The target was a DUF86 domain-containing protein from bacteria, DUF marking a domain of unknown function; the sequence used may be one domain of the full protein.

Target sequence: MDFAAFRSEPKTIAAVERKLQVISEAAVRLGTQADVLCPGLPWHNIRGIGNWLRHQYDRVDIETLWNTVTDDLPPLKVAVDRALNTPPPA

The binder was an antibody Fv, with a heavy chain (HC) and a light chain (LC).

Starting design: VH: EVQLVESGGGLVQPGGSLRLSCAASGFDLSYDDMSWVRQAPGKGLEWVATIRSITGKTYYLDSVKGRFTISRDSSKNTLYLQMNSLRAEDTAVYYCAPLEGTKKDYWGQGTLVTVSS VL: DIQMTQSPSSLSASVGDRVTITCKASQNIDERLAWYQQKPGKAPKTLIYLADDLQTGVPSRFSGSGSGTDFTLTISSLQPEDFATYFCLQHKSHPYTFGQGTKVEIK

Modelled complex:
């Protein structure tokens, strides 16, 4: 799917927004443990995605959303899944 | 009123350092992808660096990679460009602007950086 | 890297003329192209985003068209304040790249 197709697909846009929200909520639950397990990722920004989505009071900035999904989402999902499956230190 | 104000430019010798600032007012710059763009005297526009709003990920023009660092401080609503190991070819007016998105035109007035012996 | 080629590099026109400036991308950039106006000694001003969306406050005599690789900025009836240099920008992929500019001069 390219950007033009994505931009014209309200259901796909909504599904991507829901997926980003889930990732953000998982990062919130991990707290500072995410920084320990996967240092160098921008966990503070990831936890803030929900606030970003809510600040689109005109409309969702589709280009920013697309850039995040295409460039960053797959490695973010892998890192979050990895961290969720790692036991906390004693 | 939305406003961007760049500062920190000046005259510096090759190999020197400068930190540029871009102070935003009228909007929260942490929710926009922000970029630095430069223009050498009498020349066109050249993209330098971007910082992503959502992920904080950074991107750089190859010729400045390793020497320049884009960053932001949300508490001061300010974008920065740390420039190290400056070269004569870095001489330009530097602007900050969001290049992505659909919001109002937000370009600062620019700040001049001159790198000369 | 995506190269942006603007045509013409300069043009001379009279008030009231229809002016057309083109921008060609070396590969598909969808509609991820913006147009900027710059007057001497001033910062650039955004005219058009996403190929054909007019920025707030920009006069309706400006319009943009195109997608993929070929893009056009049109000024339907040139006004005295429109004598400036115009740049296109692709913002599909880093490094973002500008066209070399088109200087529009009074004839």
């Amino acid at each position: 799917m390219d950007f033009a197709a994505f931009r014209s697909e309200p259901k796909t846009i909504a599904a991507v927004e829901r997926k980003l929200q889930v990732i953000s909520e998982a990062a919130v639950r991990l707290g500072t443990q995410a920084d320990v397990l996967c240092p160098g990722l921008p966990w503070h920004n990831i936890r803030g995605i929900g606030n970003w989505l809510r600040h689109q009071y005109d409309r969702v900035d589709i280009e920013t959303l697309w850039n995040t999904v295409t460039d960053d989402l797959p490695p973010l999902k892998v890192a979050v899944d990895r961290a969720l499956n790692t036991p906390p230190p004693a | 009123e939305v406003q961007l104000v760049e500062s920190g430019g000046g005259l510096v010798q090759p190999g020197g350092s400068l930190r540029l600032s871009c102070a935003a007012s009228g909007f929260d710059l942490s929710y926009d992808d922000m970029s630095w763009v430069r223009q050498a005297p009498g020349k066109g526009l050249e993209w330098v660096a971007t910082i992503r709003s959502i992920t904080g990920k950074t991107y750089y023009l190859d010729s400045v990679k390793g020497r320049f660092t884009i960053s932001r401080d949300s508490s001061k609503n300010t974008l920065y460009l740390q420039m190290n190991s400056l070269r004569a070819e870095d001489t330009a007016v530097y602007y900050c602007a969001p290049l992505e998105g659909t919001k109002k035109d937000y370009w600062g007035q620019g700040t001049l950086v001159t790198v000369s012996s | 890297d995506i190269q942006m080629t603007q045509s013409p590099s300069s043009l001379s026109a009279s008030v009231g003329d229809r002016v057309t400036i083109t921008c060609k991308a070396s590969q598909n950039i969808d509609e991820r192209l913006a147009w900027y106006q710059q007057k001497p000694g001033k910062a650039p001003k955004t005219l058009i985003y996403l190929a054909d969306d007019l920025q707030t406050g920009v006069p309706s005599r400006f319009s943009g068209s195109g997608s993929g690789t070929d893009f056009t900025l049109t000024i339907s009836s040139l006004q005295p304040e429109d004598f400036a240099t115009y740049f296109c920008l692709q913002h599909k992929s880093h490094p973002y790249t500008f066209g070399q500019g088109t200087k529009v001069e009074i004839k």

Residues were numbered sequentially along each chain shown, not by an antibody numbering scheme. The structures and the effects of mutations alike were computed, not measured in the laboratory, so whether any of these designs binds is unknown.

The modelled site was mostly helical, with loops between the helices. One part lay near the target's N-terminus, around Asp2, Phe3, Ala4 and Arg7. A second ran from Leu41 to Asp61 and included Ile49, Trp52, His55 and Gln56. A third, from Glu63 to Asp72, carried Asn67, Thr68 and Asp71. The surface was thus rich in acidic groups, with apolar and aromatic patches among them.

In the starting model, the HC covered the second and third parts. HC Tyr31 lay against the target's Trp52 and His55, HC Ile54 sat in an apolar patch that included Ile49 and Trp52, and HC Arg52 and HC Lys57 formed salt bridges with target acids. The LC reached the N-terminal part: LC Glu31 and LC Asp53 paired with the target's Arg7, while LC Arg32 paired with its Glu63. This design was the first current lead.

LC Tyr49 to Trp, a framework mutation, was predicted to be neutral, and the current lead stayed as it was. Tyr49 had no steady contact with the target. Trp49 came only lightly against the target's Glu63, so the larger aromatic ring probably added too little contact to matter.

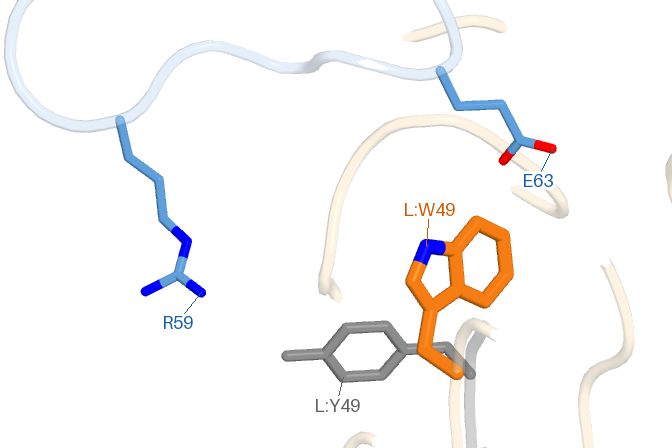
LC Tyr49 to Trp near the target's Arg59 and Glu63, with the old side chain in gray, the new one in orange and target residues in blue. Here and below, any dashes link polar atoms that lie close in one sampled model; some don't hold up in repeat predictions, and the text doesn't count them.

The next variant carried HC Ser53 to Ile, in CDR-H2. It performed about as well in silico as the current lead, which was kept. Ser53 had hydrogen-bonded to the target's Trp52. Ile53 lost that bond, but its backbone formed one to the target's Asn45. One polar contact replaced another, which may be why the predicted effect was so small.

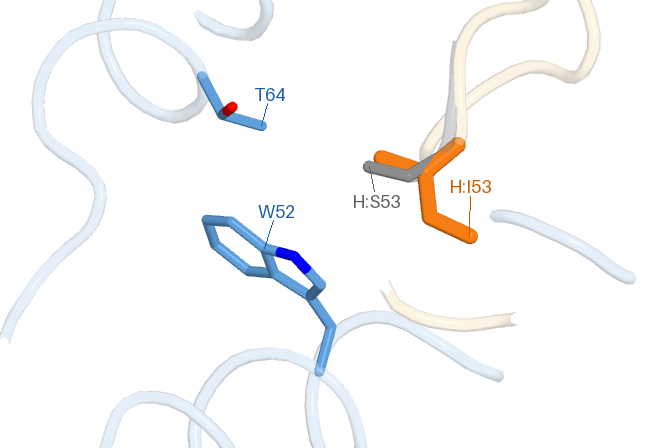
HC Ser53 to Ile, shown with the target's Trp52 and Thr64.

In CDR-L2, LC Asp53 to Leu was also predicted to be neutral and was not carried forward. Asp53 had formed a salt bridge with the target's Arg7, whereas the uncharged Leu53 made only slight contact with it. The lost charge pair apparently counted for little in this model, perhaps because LC Glu31 also paired with Arg7 in the starting design.

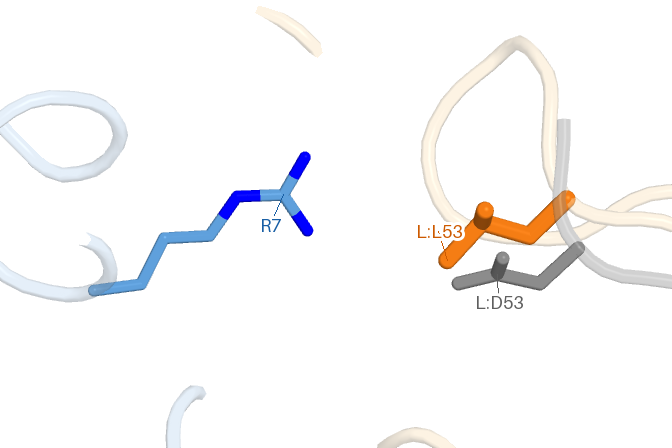
LC Asp53 to Leu, shown with the target's Arg7.

HC Tyr31 to Arg, in CDR-H1, was predicted to improve binding, and this variant became the current lead. Tyr31 had packed on the target's Trp52 and His55, with a backbone hydrogen bond to Trp52. Arg31 instead packed on the target's Gln56 and hydrogen-bonded to it. Nearby, the backbone of HC Ser30 gained a bond to Trp52, and that of HC Thr102 gained one to the target's Asp61. The long, polar Arg side chain plausibly suited the polar Gln56, although the gains elsewhere may have contributed as well.

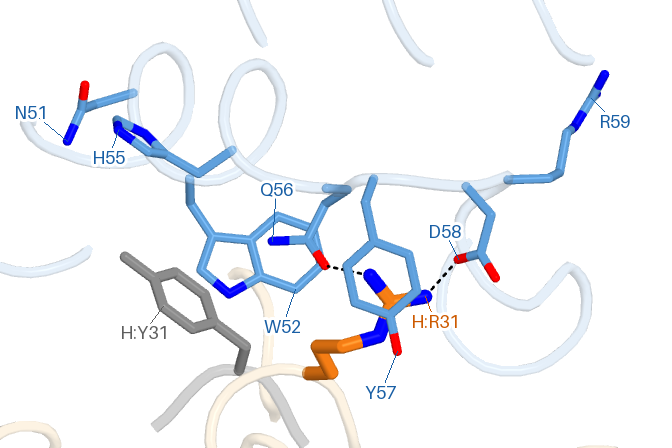
HC Tyr31 to Arg, shown with the target's Trp52, His55, Gln56 and neighboring residues.

The same position was then changed again, HC Arg31 to Ser. This variant underperformed the current lead in silico, so Arg31 was retained. Arg31 had packed on and hydrogen-bonded to the target's Gln56. The Ser31 model was too uncertain for its contacts to be read. Ser is much shorter than Arg and carries no charge, so losing the contact with Gln56 is a likely reason for the decline.

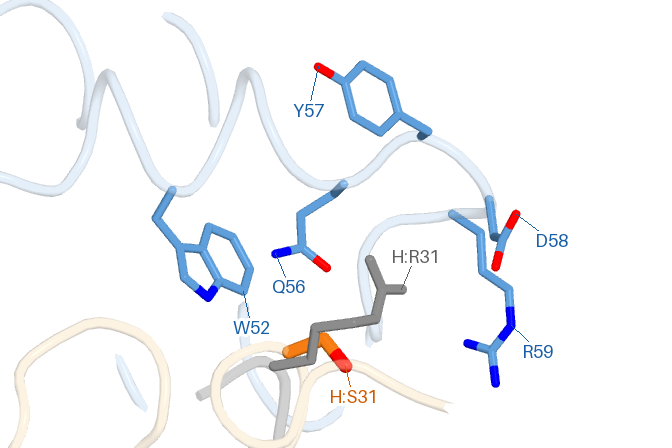
HC Arg31 to Ser, shown with the target's Trp52, Gln56, Tyr57, Asp58 and Arg59.

Two mutations came together in the following variant: HC Arg52 to Lys in CDR-H2 and HC Lys104 to Arg in CDR-H3. The pair was predicted to be strongly deleterious, and neither was kept. Arg52 had packed on the target's Asn67 and Thr68 and formed salt bridges with Asp71 and Asp72, while Lys104 had made only slight contact with Asp61 and Thr64. No reliable placement emerged for either new side chain. Both mutations preserved a positive charge, which suggests that charge alone was not enough here, but the drop cannot be assigned to one of them.

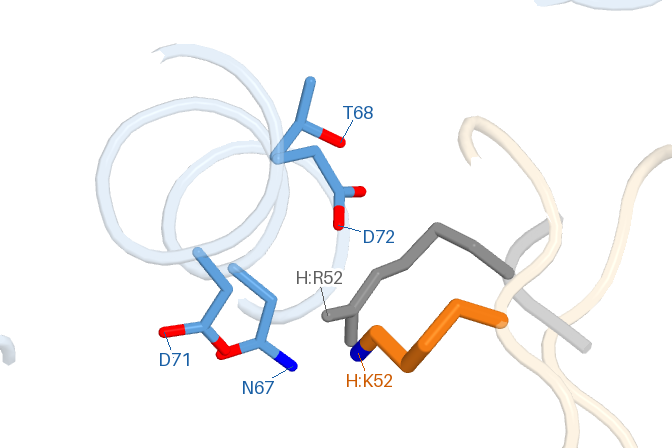
HC Arg52 to Lys, shown with the target's Asn67, Thr68, Asp71 and Asp72.

HC Glu100 to Thr, in CDR-H3, outperformed the current lead in silico and replaced it. The direct contacts hardly changed, since Glu100 and Thr100 both touched the target's Glu63 and Asn67 only lightly. Elsewhere, LC Tyr49 gained a hydrogen bond to Glu63. Removing a negative charge close to the acidic Glu63 probably eased a repulsion, which would fit a benefit without new contacts at position 100 itself.

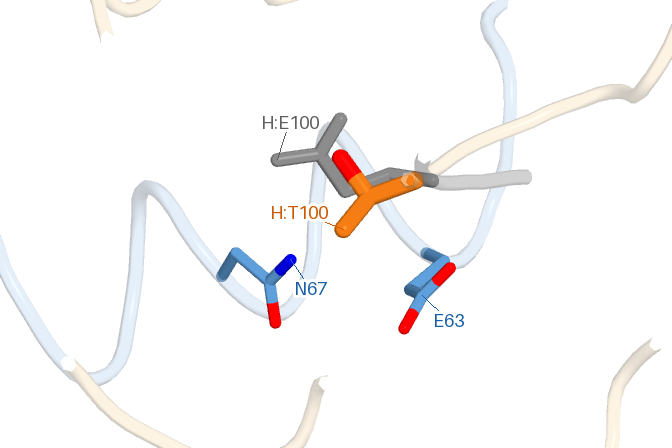
HC Glu100 to Thr, shown with the target's Glu63 and Asn67.

HC Arg52 to Tyr brought a different side chain to the CDR-H2 position where Lys had already been tried. It was predicted to bind better and became the current lead. Arg52 had packed on the target's Asn67, Thr68 and Asp72, with salt bridges to Asp71 and Asp72. Tyr52 gave up those charge pairs but packed on all four of these residues and hydrogen-bonded to Asp71. HC Lys57 also gained packing on the target's Pro42, while HC Arg31 lost its packing on Tyr57. An aromatic ring with a polar hydroxyl can both pack and hydrogen-bond, which plausibly made up for the missing charge.

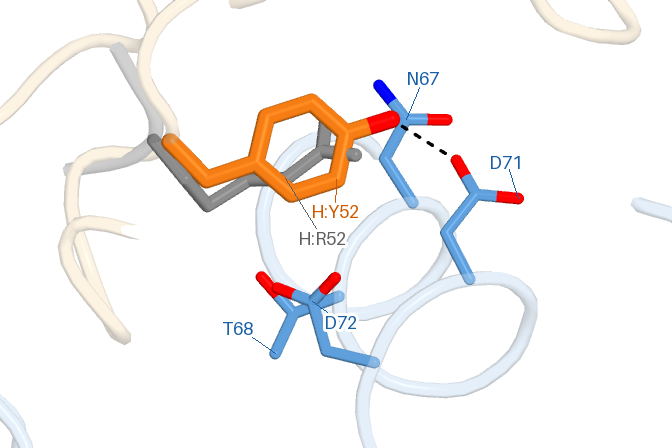
HC Arg52 to Tyr, shown with the target's Asn67, Thr68, Asp71 and Asp72.

HC Thr102 to Asn, in CDR-H3, was predicted to impair binding, so Thr102 stayed. Thr102 had packed on the target's Asp61. Asn102 made a backbone hydrogen bond to the same residue, while LC Tyr49 lost its packing on Glu63. The lost packing may have outweighed the new bond, but the contacts do not settle the matter.

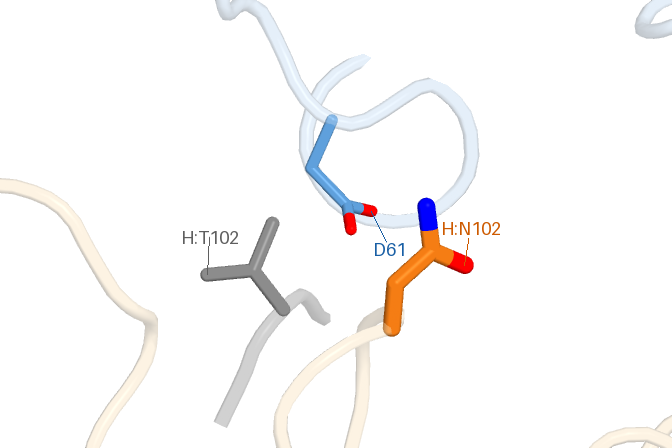
HC Thr102 to Asn, shown with the target's Asp61.

Another CDR-H2 variant joined HC Tyr52 to Asn with HC Thr55 to Ala. It was predicted to bind far worse and was not carried forward. Tyr52 had packed on the target's Asn67, Thr68, Asp71 and Asp72 and hydrogen-bonded to Asp71, and Thr55 had packed on and hydrogen-bonded to Asp72. The new residues could not be placed with confidence. Asn has no aromatic ring and Ala no hydroxyl, so either change could have cost contacts; their shares cannot be separated.

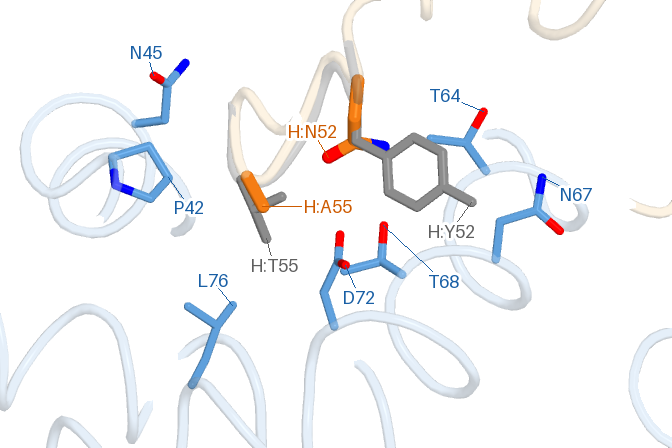
HC Tyr52 to Asn and HC Thr55 to Ala, shown with target residues including Asn67, Thr68 and Asp72.

HC Lys57 to Arg, also in CDR-H2, kept the positive charge. Even so, it was predicted to impair binding severely, and Lys57 was retained. Lys57 had packed on the target's Leu41, Pro42 and Asp72, whereas the position of Arg57 remained unresolved. Because the charge was unchanged, the larger size of Arg is a more likely cause, though the model gives no contacts to confirm it.

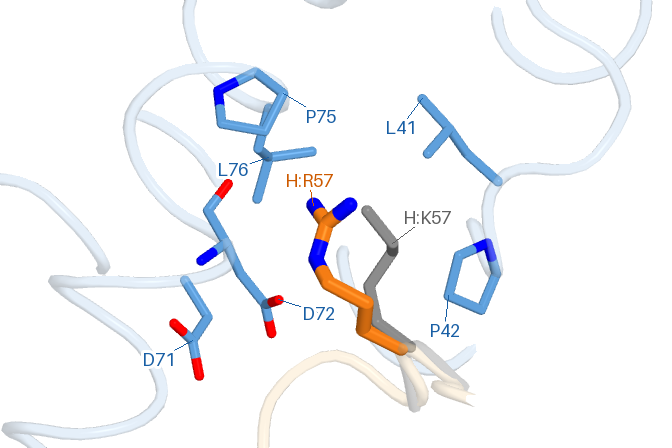
HC Lys57 to Arg, with the variant laid onto the earlier design's pose, near the target's Leu41, Pro42, Asp71 and Asp72.

LC Tyr49 to Trp was then tried again, now on a lead that had changed since its first test. The mutation was again predicted to be neutral and was not adopted. This time Tyr49 did engage the target, packing on Glu63 and hydrogen-bonding to it, and Trp49 reproduced both contacts. Similar contacts from two aromatic side chains fit the lack of any clear difference.

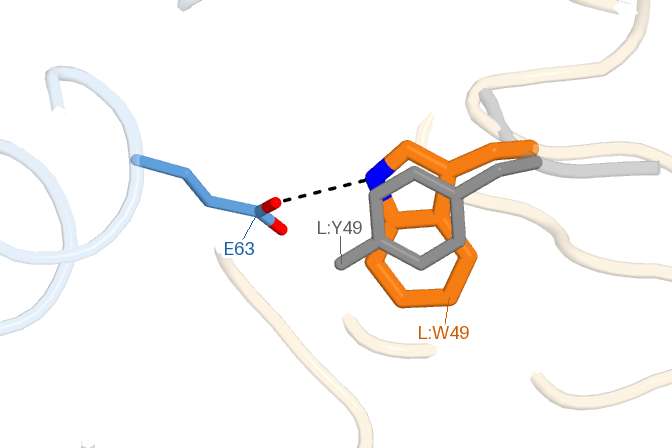
LC Tyr49 to Trp in the later lead, shown with the target's Glu63.

HC Tyr59 to Gly, toward the end of CDR-H2, fell far behind the current lead in silico and was set aside. Tyr59 had hydrogen-bonded to the target's Asp72. Gly has no side chain to replace that bond, a likely part of the loss, and the variant's contacts could not be modelled with confidence.

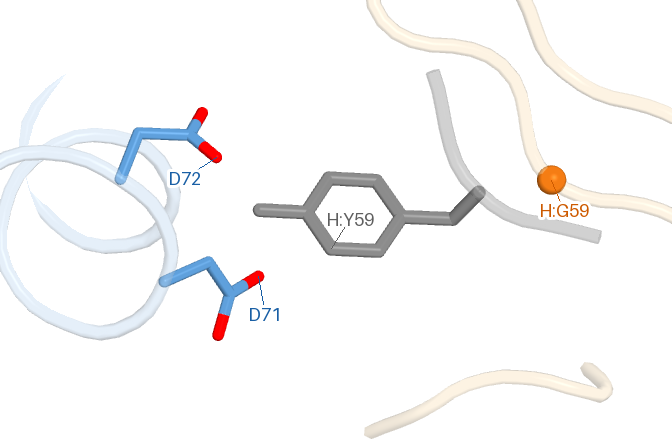
HC Tyr59 to Gly, shown with the target's Asp71 and Asp72.

The next variant paired HC Ser30 to Gly in CDR-H1 with LC His94 to Lys in CDR-L3. Together they were predicted to be beneficial, and both entered the current lead. Gly30 kept the backbone hydrogen bond that Ser30 had made to the target's Trp52. His94 had only brushed the target's Asp71, whereas Lys94 formed a salt bridge with it. There were losses too: HC Thr100 no longer packed on Glu63, and LC Tyr49 lost both its packing on that residue and its hydrogen bond to it. The new pairing of opposite charges is a plausible source of the gain, but neither mutation was tested alone.

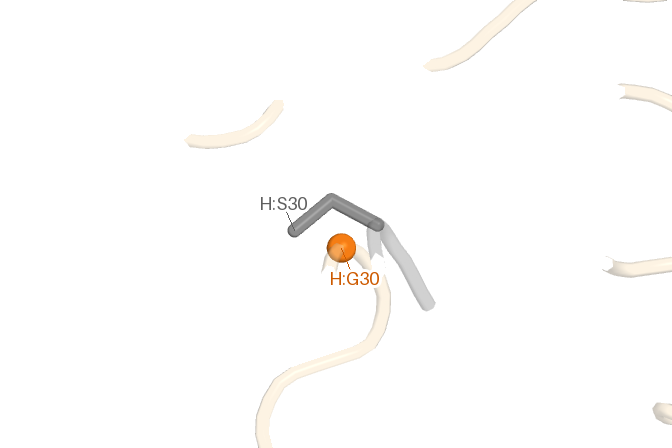
HC Ser30 to Gly, with no target residue close enough to be drawn.

HC Asp32 to Tyr in CDR-H1 was combined with HC Ser53 to Ala in CDR-H2. The pair was predicted to bind worse, and the current lead was unchanged. Asp32 had no steady contact with the target, while Tyr32 packed on Asp61. Ser53 and Ala53 both made only slight contact with Trp52 and Thr64. Elsewhere, HC Arg31 gained a salt bridge with the target's Asp58, and HC Asp33 gained packing on Thr64 and a hydrogen bond to Asn67, but the backbone of HC Thr102 lost its bond to Asp61. With more contacts gained than lost, the contacts do not explain the decline, nor can it be assigned to either mutation.

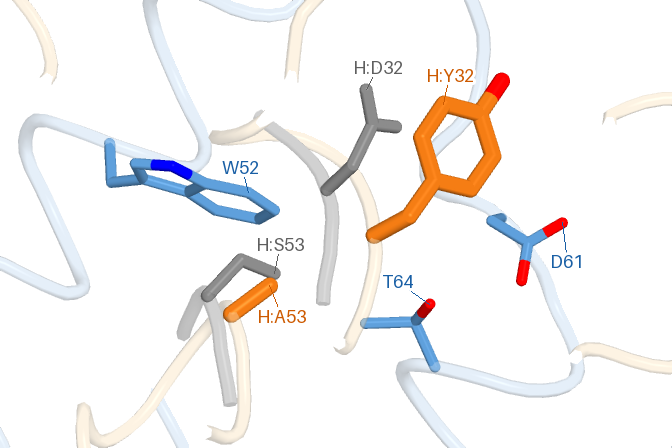
HC Asp32 to Tyr and HC Ser53 to Ala, shown with the target's Trp52, Asp61 and Thr64.

The best design overall was therefore the lead carrying HC Ser30 to Gly, Tyr31 to Arg, Arg52 to Tyr and Glu100 to Thr, together with LC His94 to Lys. It was predicted to bind far better than the starting design, though its modelled interface was only moderately confident.

Final design: VH: EVQLVESGGGLVQPGGSLRLSCAASGFDLGRDDMSWVRQAPGKGLEWVATIYSITGKTYYLDSVKGRFTISRDSSKNTLYLQMNSLRAEDTAVYYCAPLTGTKKDYWGQGTLVTVSS VL: DIQMTQSPSSLSASVGDRVTITCKASQNIDERLAWYQQKPGKAPKTLIYLADDLQTGVPSRFSGSGSGTDFTLTISSLQPEDFATYFCLQHKSKPYTFGQGTKVEIK

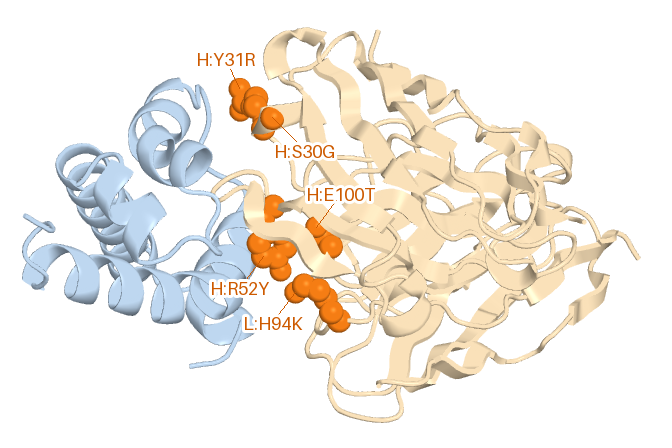
The whole final complex, with the target in pale blue, the binder in pale orange and the side chains that differ from the start as orange spheres.

Taken together, the predictions favored a binder that met this target's acidic, partly helical surface with well-fitted polar and aromatic side chains, not simply with more positive charge. CDR-H2 carried much of the interface. At HC 52 the predictions favored Tyr, which packed across Asn67 to Asp72; Lys and Asn fared badly there, though each was tested alongside another mutation. They also favored keeping Lys at HC 57, against Leu41, Pro42 and Asp72, and Tyr at HC 59, bonded to Asp72. Thr55 also contacted Asp72, but its own importance was never isolated. HC Ile54 filled the apolar patch around Ile49 and Trp52 and was not varied.

In CDR-H1, a long polar Arg at HC 31 suited Gln56 better than Tyr or Ser did. In CDR-H3, an uncharged Thr was favored over Glu at HC 100, near Glu63, and Thr over Asn at HC 102, near Asp61. On the LC, Lys94 opposite Asp71 looked promising, with the doubt that it arrived together with HC Gly30. LC 49 accepted Tyr or Trp equally, and LC Asp53 could become Leu without a predicted penalty in the starting design. LC Glu31, facing Arg7, and LC Arg32, facing Glu63, had complementary charges but were never tested.

The changes to avoid, on these predictions, were a negative charge beside Glu63, the loss of the Tyr59 side chain, and the assumption that Lys and Arg are interchangeable, which failed clearly at HC 57.